An acidic protein surface poses a chemical problem: a binder must compensate for the water it strips from carboxylates while also fitting the nonpolar side chains between them. The target here was a bacterial acyl carrier protein, and the binder an antibody Fv.

Target sequence: MTPQDIREEILDILSDIAPDDDLSELQDDKSFREQMELDSMDFLDIVMELRKRHRIQIPEEDYPNLASMNSTVEYLEPRMKDIQKV

Starting design: VH: EVQLVESGGGLVQPGGSLRLSCAASGFTFSKFSMNWVRQAPGKGLEWVGEIKRKRHGSTTHYAESVKGRFTISRDDSKNSLYLQMNSLKTEDTAVYYCARFNGFLSLKSDLDPKKDPWGQGTTVTVSS VL: DIVMTQTPLSLSVTPGQPASISCKSSQSVADPMGYLRLNWVLQKPGQSPQRLIYEASNRDSGVPDRFSGSGSGTDFTLKISRVEAEDVGVYYCMQGLVPYTFGQGTKLEIK

This is the structural model for those sequences.
């Protein structure tokens, strides 16, 4: 998946987890917590959904990399480069 | 204005039951996890339990001292939180507060100037 | 359960003087994202508790800047740079990893 494909995948996951949040104005260089009503379970749901959809295992020590769209895409790109967009 | 108002406190004998209610107003109740906290006379604060919002399955967690005896529930259509207390003991005597613990994770919630509002409390006395 | 230990349990301060309250946790209070789940709560006489500080160091809206929180790992401190009469009450540290726990409280009085 390309960086743009990964970005779209993350937006889809976020729209499922936080359907009341408007993601159309999401700024990729700002943290999710600054822009969304997220809690610790919402974050775990993101991790679980990536495992479910793409079999990506994210170790707990790497969770801070998932704080913004930019950092999330940067973290996932080398781990998803061989995964085909469905 | 944001308000949490507890009710249902009273005098009960050991082994009895009591149901507390908390009426919420001034915020979107369904968006928040809710908590019960108690304070025994002349003592500190003790967390009793929580109930998550509906999107997290309204799952509950309890302090070990009340597990199996107390049940937390919510009715989002009535903006209400409940505490069912069974098998009451004298050590359950306390003022019971409902509280919204928010702001640990989100920085966006600015609809409420009191980010973790507490109610005024309702008194439960367990005595023979 | 994470045990929260406050020192001192009672504090008597001359108005205008500083005050400092320590809170130690039995283990880390950081969540998986690295945010410190540590709050400071004040209960004024005859009132319900109110939050002052969240995530160890962030003042809530309307809290005077004479209040400051600091700390990391398991050691946390609440400081009041110049105590005023309105600051009397019981101060609790609270950790927000389930099961939630409070310190024993520190009673602040004016001498």
């Amino acid at each position: 998946m390309t960086p743009q494909d990964i970005r779209e995948e993350i937006l889809d996951i976020l729209s499922d987890i936080a359907p009341d949040d408007d993601l159309s104005e999401l700024q990729d260089d700002k943290s999710f917590r600054e822009q969304m009503e997220l809690d610790s379970m919402d974050f775990l749901d993101i991790v679980m959904e990536l495992r479910k959809r793409h079999r990506i295992q994210i170790p707990e020590e790497d969770y801070p990399n998932l704080a913004s769209m930019n950092s999330t895409v940067e973290y996932l790109e080398p781990r998803m480069k061989d995964i085909q967009k469905v | 204005e944001v308000q949490l108002v507890e009710s249902g406190g009273g005098l009960v004998q050991p082994g009895g039951s009591l149901r507390l209610s908390c009426a919420a107003s001034g915020f979107t109740f369904s968006k928040f996890s809710m908590n019960w906290v108690r304070q025994a006379p002349g003592k500190g604060l003790e967390w009793v339990g929580e109930i998550k919002r509906k999107r997290h399955g309204s799952t509950t967690h309890y302090a070990e001292s009340v597990k199996g005896r107390f049940t937390i529930s919510r009715d989002d259509s009535k903006n209400s939180l409940y505490l069912q207390m069974n098998s009451l003991k004298t050590e359950d005597t306390a003022v019971y507060y409902c509280a919204r613990f928010n702001g640990f994770l989100s920085l966006k919630s600015d609809l409420d100037p009191k980010k973790d509002p507490w109610g005024q409390g309702t008194t439960v006395t367990v005595s023979s | 359960d994470i045990v929260m230990t406050q020192t001192p349990l009672s504090l008597s301060v001359t108005p205008g003087q500083p005050a400092s309250i320590s809170c130690k946790s039995s283990q880390s209070v950081a969540d998986p994202m690295g945010y410190l789940r540590l709050n400071w709560v004040l209960q004024k006489p005859g009132q319900s508790p109110q939050r002052l500080i969240y995530e160890a160091s962030n003042r809530d809206s309307g809290v005077p800047d004479r209040f400051s929180g600091s700390g990391s790992g398991t050691d946390f401190t609440l400081k009041i740079s110049r105590v005023e009469a309105e600051d009397v009450g019981v101060y609790y540290c609270m950790q927000g990893l389930v099961p939630y726990t409070f310190g024993q409280g520190t009673k602040l009085e004016i001498k």

All structures and binding outcomes described here were computed, and none was measured at the bench. Binder residues carry H: or L: for the heavy or light chain, target residues have no prefix, and numbering is sequential along each chain. The baseline means the best design at the time.

## Candidate 1

The mutations were R to Y at position H:53, which grazed D20 and E37, and Y to R at L:35, which rested against R33. Predicted affinity worsened sharply. No reliable pose emerged, but removing a cation near acids and adding one beside R33 could both have hurt.

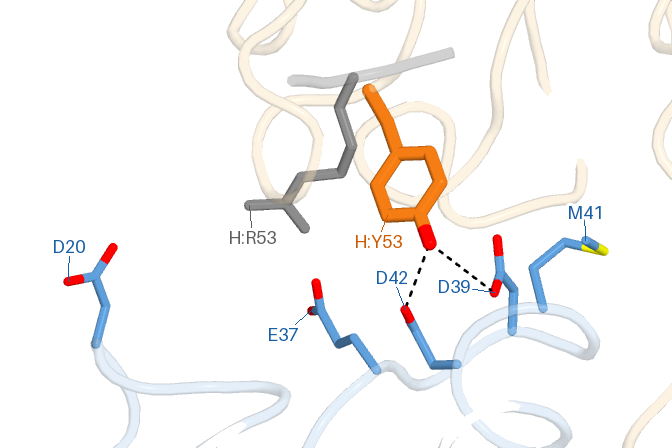
R to Y at H:53 near D20, E37 and D39, with the old side chain gray, the new one orange and target residues blue. The close-ups each come from a single predicted structure, whose polar contacts are dashed; the text goes by what most predictions agree on, which may be fewer bonds.

## Candidate 2

This candidate combined R to S at H:53, L to K at H:107, M to L at L:33 and Y to F at L:35. H:L107 had touched R33 and E34, and L:M33 had lain against F43, Y63 and A67. With these mutations, modelled affinity fell steeply. The binder could not be placed confidently, leaving the cause unresolved.

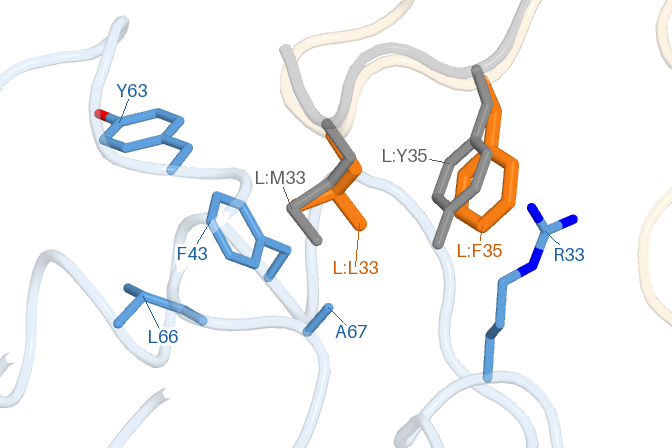
M to L at L:33 and Y to F at L:35, overlaid on the earlier pose near R33, F43 and Y63.

## Candidate 3

Three residues without steady target contacts changed: F to P at H:101, G to S at H:103 and Y to I at L:100. The variant was predicted to bind less favorably than the baseline. Its pose was uncertain and contacts offered no explanation, though loop shape may have suffered.

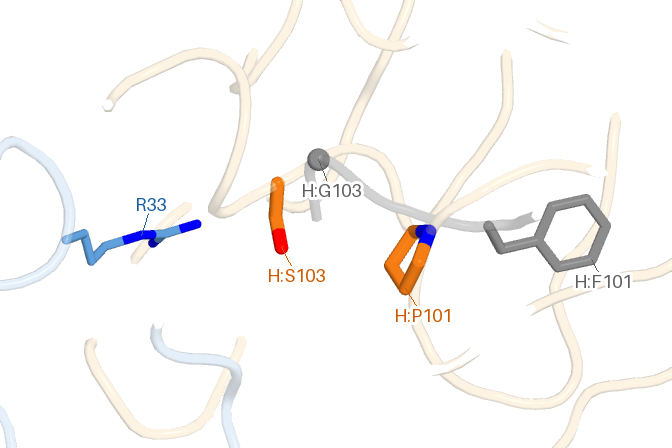
G to S at H:103 and F to P at H:101, with R33.

## Candidate 4

The mutations were S to T at H:106, L to V at H:107 and R to K at L:37. The serine had hydrogen-bonded to the M36 backbone and the leucine's backbone to that of R33, while the arginine had no steady partner. The variant was expected to keep roughly the baseline's affinity and was not adopted. H:V107 only brushed R33, but H:T106 now bonded to that residue's backbone, perhaps compensating.

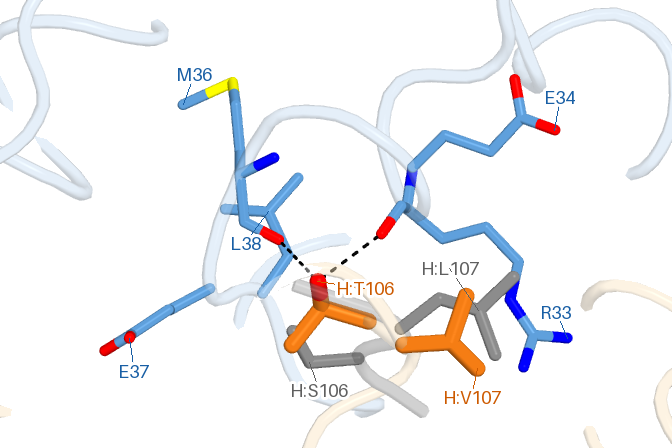
S to T at H:106 and L to V at H:107, near R33, E34 and M36.

## Candidate 5

K to T at H:52 came with H to I at H:56 and L to R at H:107. H:K52 and H:H56 had both touched M41, and the histidine had hydrogen-bonded to D39 and D42. The complex was predicted to be far less tight than the baseline. No dependable pose resulted, and isoleucine's inability to make those side-chain bonds was one plausible cause.

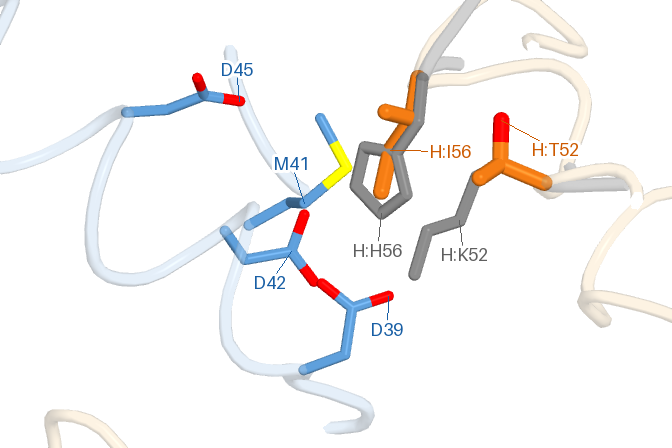
H to I at H:56 and K to T at H:52, overlaid on the earlier pose near D39, M41 and D42.

## Candidate 6

The light chain received P to I at L:32, which touched Y63, and R to Q at L:37, which had no lasting contact. Predicted affinity improved, making this the baseline.

L:I32 reached S40 and L44 as well as Y63, while L:Q37 stayed unengaged. Elsewhere, L:M33 gained P64 and H:R53 bonded to the E37 backbone, although H:R55 lost its bond to I17. The larger, branched side chain probably covered the nonpolar patch better, but neither mutation was tested alone.

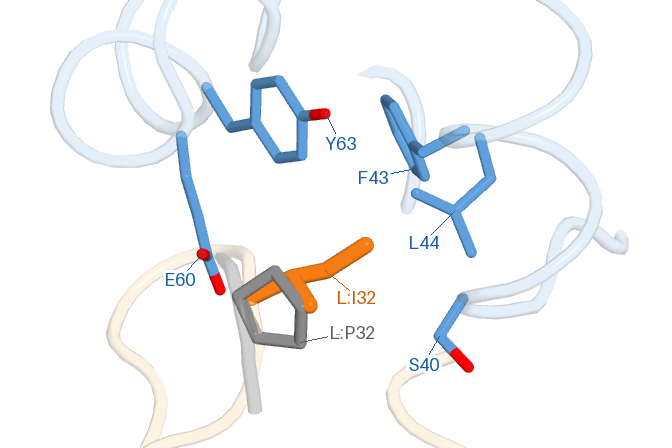
P to I at L:32, near S40, L44 and Y63.

## Candidate 7

This candidate carried L to F at H:105, L to K at H:107, Y to F at L:35 and Q to F at L:37. H:L105 had lain against D39, and L:Y35 against R33. With these mutations, computed affinity dropped far below the baseline. Crowding by the added rings or loss of the tyrosine hydroxyl might have contributed, but there was no trustworthy pose to check.

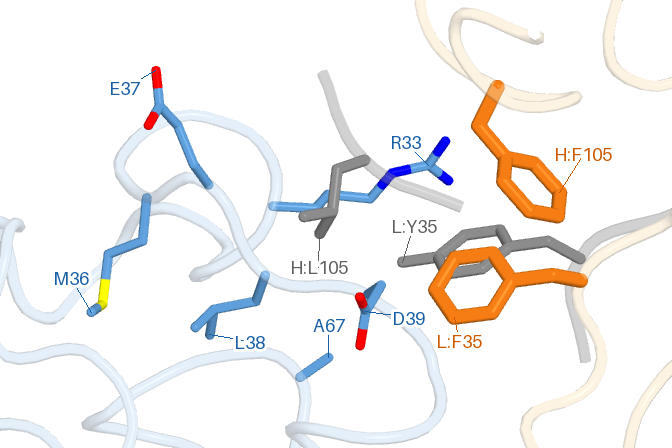
L to F at H:105 and Y to F at L:35, overlaid on the earlier pose near R33 and D39.

## Candidate 8

F to L at H:104 accompanied A to P at L:30 and G to T at L:34. Only the phenylalanine had held steady contacts, with R33, D39 and S40. The variant's modelled binding was far less favorable than the baseline's. H:L104 merely skimmed E37 and L38, and although L:T34 reached P64, L:I32 lost Y63 and L:M33 lost P64. Poorer packing by both chains probably outweighed the gains.

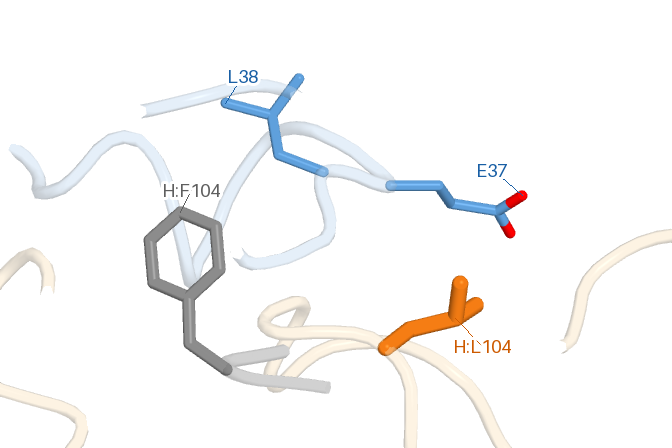
F to L at H:104 near E37 and L38, with the old binder overlaid on the new pose.

## Candidate 9

The mutations were R to L at H:55, H to Y at H:56, F to E at H:104 and L to K at H:107. H:R55 had formed a salt bridge with D42, beside the histidine's hydrogen bonds. The variant was expected to lose much of its affinity. Its placement was unclear, but removing a cation and adding an anion near D39 and D42 plausibly spoiled the charge match.

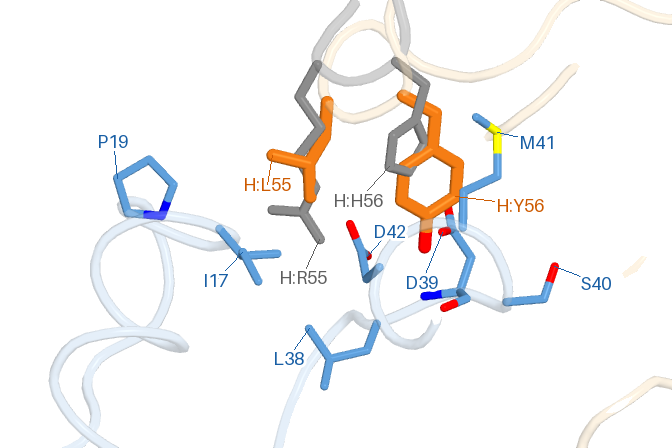
H to Y at H:56 and R to L at H:55, overlaid on the earlier pose near I17, D39 and D42.

## Candidate 10

This candidate joined K to Y at H:52, G to E at H:103, L to I at H:105 and G to R at L:34. The lysine had touched M41 and the leucine D39, while neither glycine had a steady partner. The modelled complex was tighter than the baseline and replaced it.

H:Y52 kept M41, H:I105 lay against R33 and E34, L:R34 reached P64, and H:F104 gained E37 and L38. H:E103 sat near the like-charged D39, normally a penalty. Better packing may have paid for that, though no single mutation could be credited.

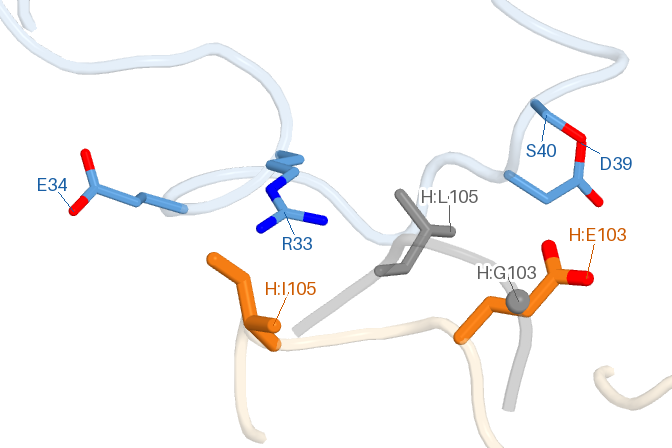
L to I at H:105 and G to E at H:103 near R33, E34 and D39, with the old binder overlaid on the new pose.

## Candidate 11

Four positions returned to their starting residues: E to G at H:103, I to L at H:105, R to G at L:34 and Q to R at L:37. The first three had sat by D39, R33 and P64, respectively. Predicted affinity worsened. H:L105 moved to D39 and S40, and L:G34 scarcely reached P64. Since H:Y52 remained, it apparently could not sustain the previous gain in this setting, even with the like-charge pairing removed.

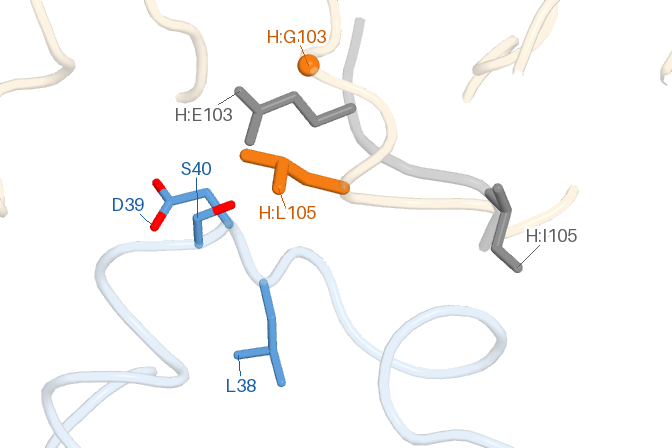
I to L at H:105 and E to G at H:103 near D39 and S40, with the old binder overlaid on the new pose.

## Candidate 12

The mutations were H to R at H:56, K to S at H:108, M to L at L:33 and Y to E at L:35. The histidine had bonded to D39 and D42, the lysine had grazed E37, the methionine had covered the Y63 patch, and the tyrosine had met R33. With these changes, predicted affinity fell heavily, and no clear pose formed. Positive charge at H:56 may not have substituted for histidine's geometry, though the other mutations confounded that reading.

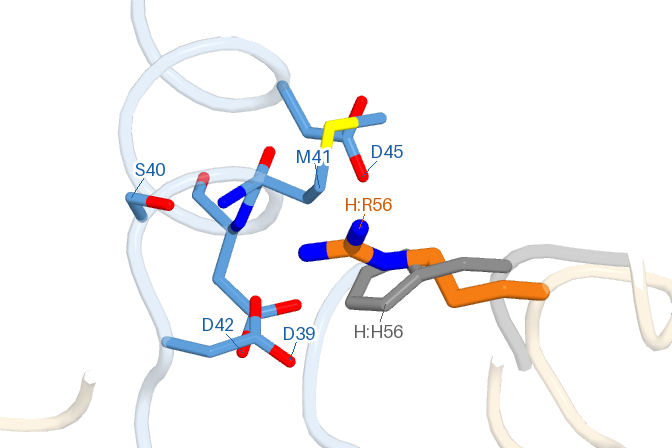
H to R at H:56, overlaid on the earlier pose near D39, D42 and D45.

## Candidate 13

H to V at H:56 and E to Y at H:103 replaced two neighbors of D39, one hydrogen-bonded and one like-charged. The variant was predicted to bind much less favorably than the baseline. The pose was unreliable, but losing the histidine's bonds was again a likely contributor.

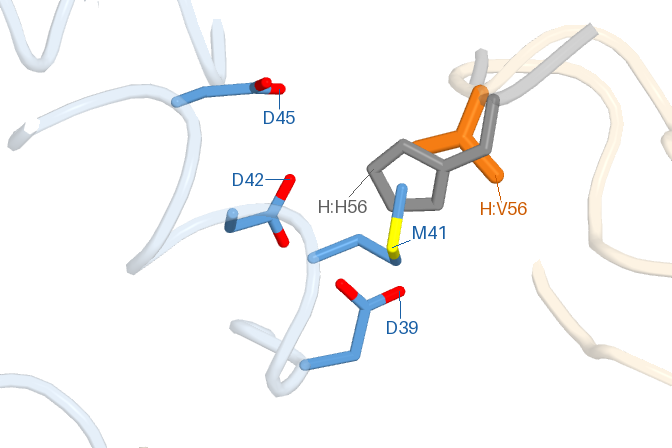
H to V at H:56, overlaid on the earlier pose near D39, M41 and D42.

## Candidate 14

R to S at H:53 came with I to L at H:105 and Y to K at L:35. H:R53 by now formed salt bridges with D39 and D42, and the other two touched R33. A large loss of affinity was predicted. Without a credible pose, broken salt bridges and repulsion between lysine and R33 remained inferences.

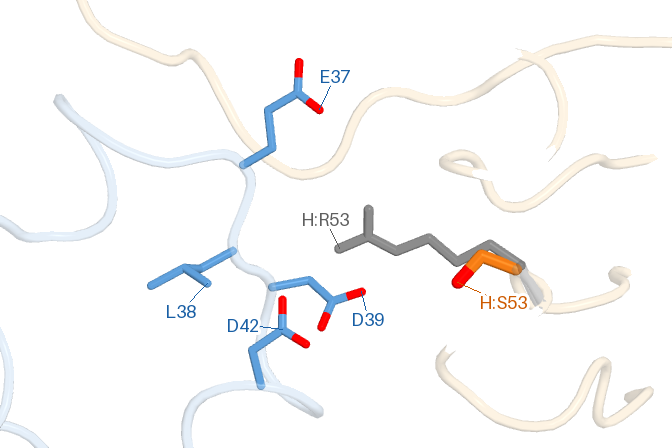
R to S at H:53, near E37, D39 and D42.

## Candidate 15

This candidate made Y to H at H:52, R to S at H:53, E to S at H:103 and I to P at L:32. The heavy-chain residues had faced the stretch from E37 to D42, and the isoleucine had touched L44 and Y63. The computed complex was far less tight than the baseline.

The binder shifted: H:H52 kept M41, but neither serine held a contact, L:P32 met E60, and H:R55 and H:H56 lost bonds to E37 and D39, respectively. The replaced residues had probably helped hold their neighbors in register.

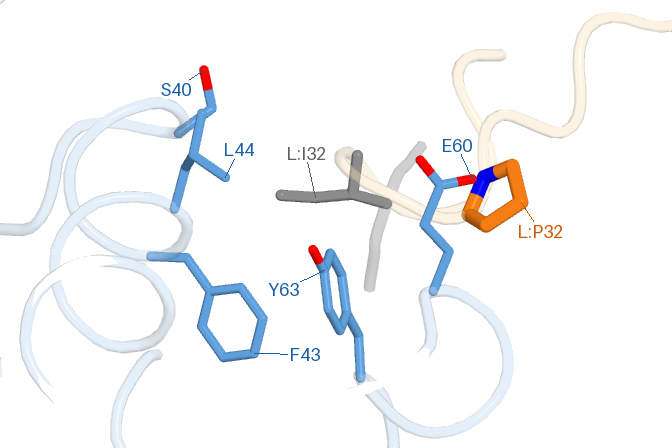
I to P at L:32, near L44, E60 and Y63.

## Candidate 16

The mutations were L to K at H:107, P to D at H:113 and V to T at L:98, all at positions then lacking steady contacts. Predicted affinity improved, and all three were kept.

H:K107 made a backbone-to-backbone hydrogen bond with E34, and H:S109 gained a bond to E37. H:D113 lay near the like-charged E37, while L:T98 stayed unengaged. A better-seated loop was a plausible explanation. The same lysine had appeared in candidates 2, 7 and 9, suggesting that those losses arose from its companions or its setting.

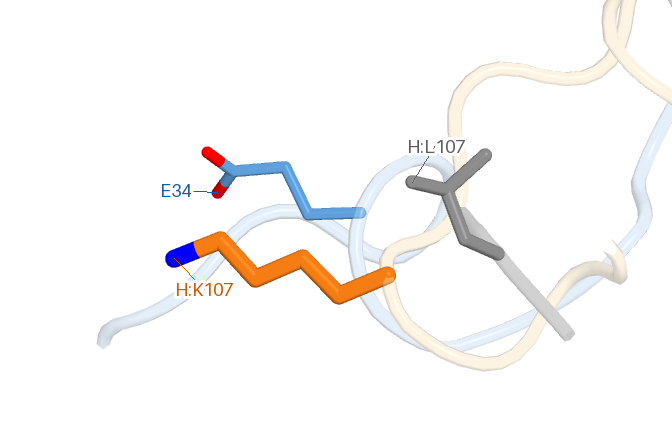
L to K at H:107, with E34.

## The resulting design

Candidate 16 was the best overall, carrying the mutations of candidates 6, 10 and 16. It was predicted to bind far better than the starting design, with a confidently modelled interface.

Final design: VH: EVQLVESGGGLVQPGGSLRLSCAASGFTFSKFSMNWVRQAPGKGLEWVGEIYRKRHGSTTHYAESVKGRFTISRDDSKNSLYLQMNSLKTEDTAVYYCARFNEFISKKSDLDDKKDPWGQGTTVTVSS VL: DIVMTQTPLSLSVTPGQPASISCKSSQSVADIMRYLQLNWVLQKPGQSPQRLIYEASNRDSGVPDRFSGSGSGTDFTLKISRVEAEDVGVYYCMQGLTPYTFGQGTKLEIK

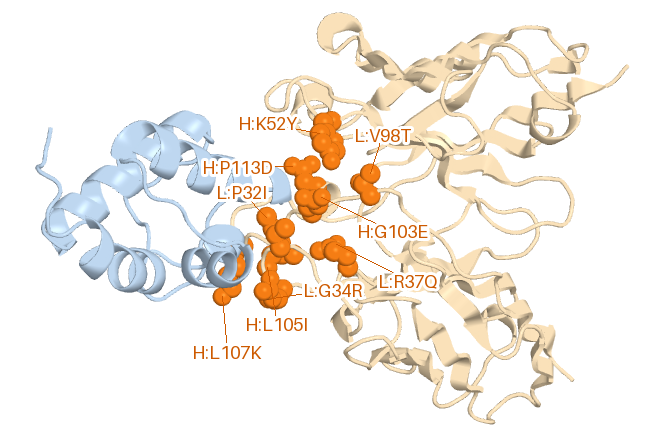
The whole final complex, with the target pale blue, the binder pale orange and side chains that differ from the start as orange spheres.

At the acidic stretch, the predictions favored cations and hydrogen-bond donors: H:K31 at E37, H:R53 at D39, H:R55 at D42, and H:H56 bridging D39 and D42. Yet H:E103 and H:D113 were tolerated near acids, so charge alone was an incomplete guide.

On the nonpolar surfaces, they favored hydrophobic L:I32 and L:M33 over F43, L44, Y63, P64 and A67, with aromatic H:Y52 against M41 and H:F104 against L38. R33 was held by aromatic L:Y35, aliphatic H:I105 and a salt bridge from L:E55, while H:S106 and H:K107 bonded to the target backbone there.

The predictions argued against replacing H:R53, H:H56 or L:Y35, since every candidate that did so fared far worse. The same held, on fewer examples, for H:R55, H:F104 and L:M33. Those mutations always came in groups, so individual blame remained uncertain. Overall, the predictions favored preserving these anchors while adding packing and backbone hydrogen bonds around them.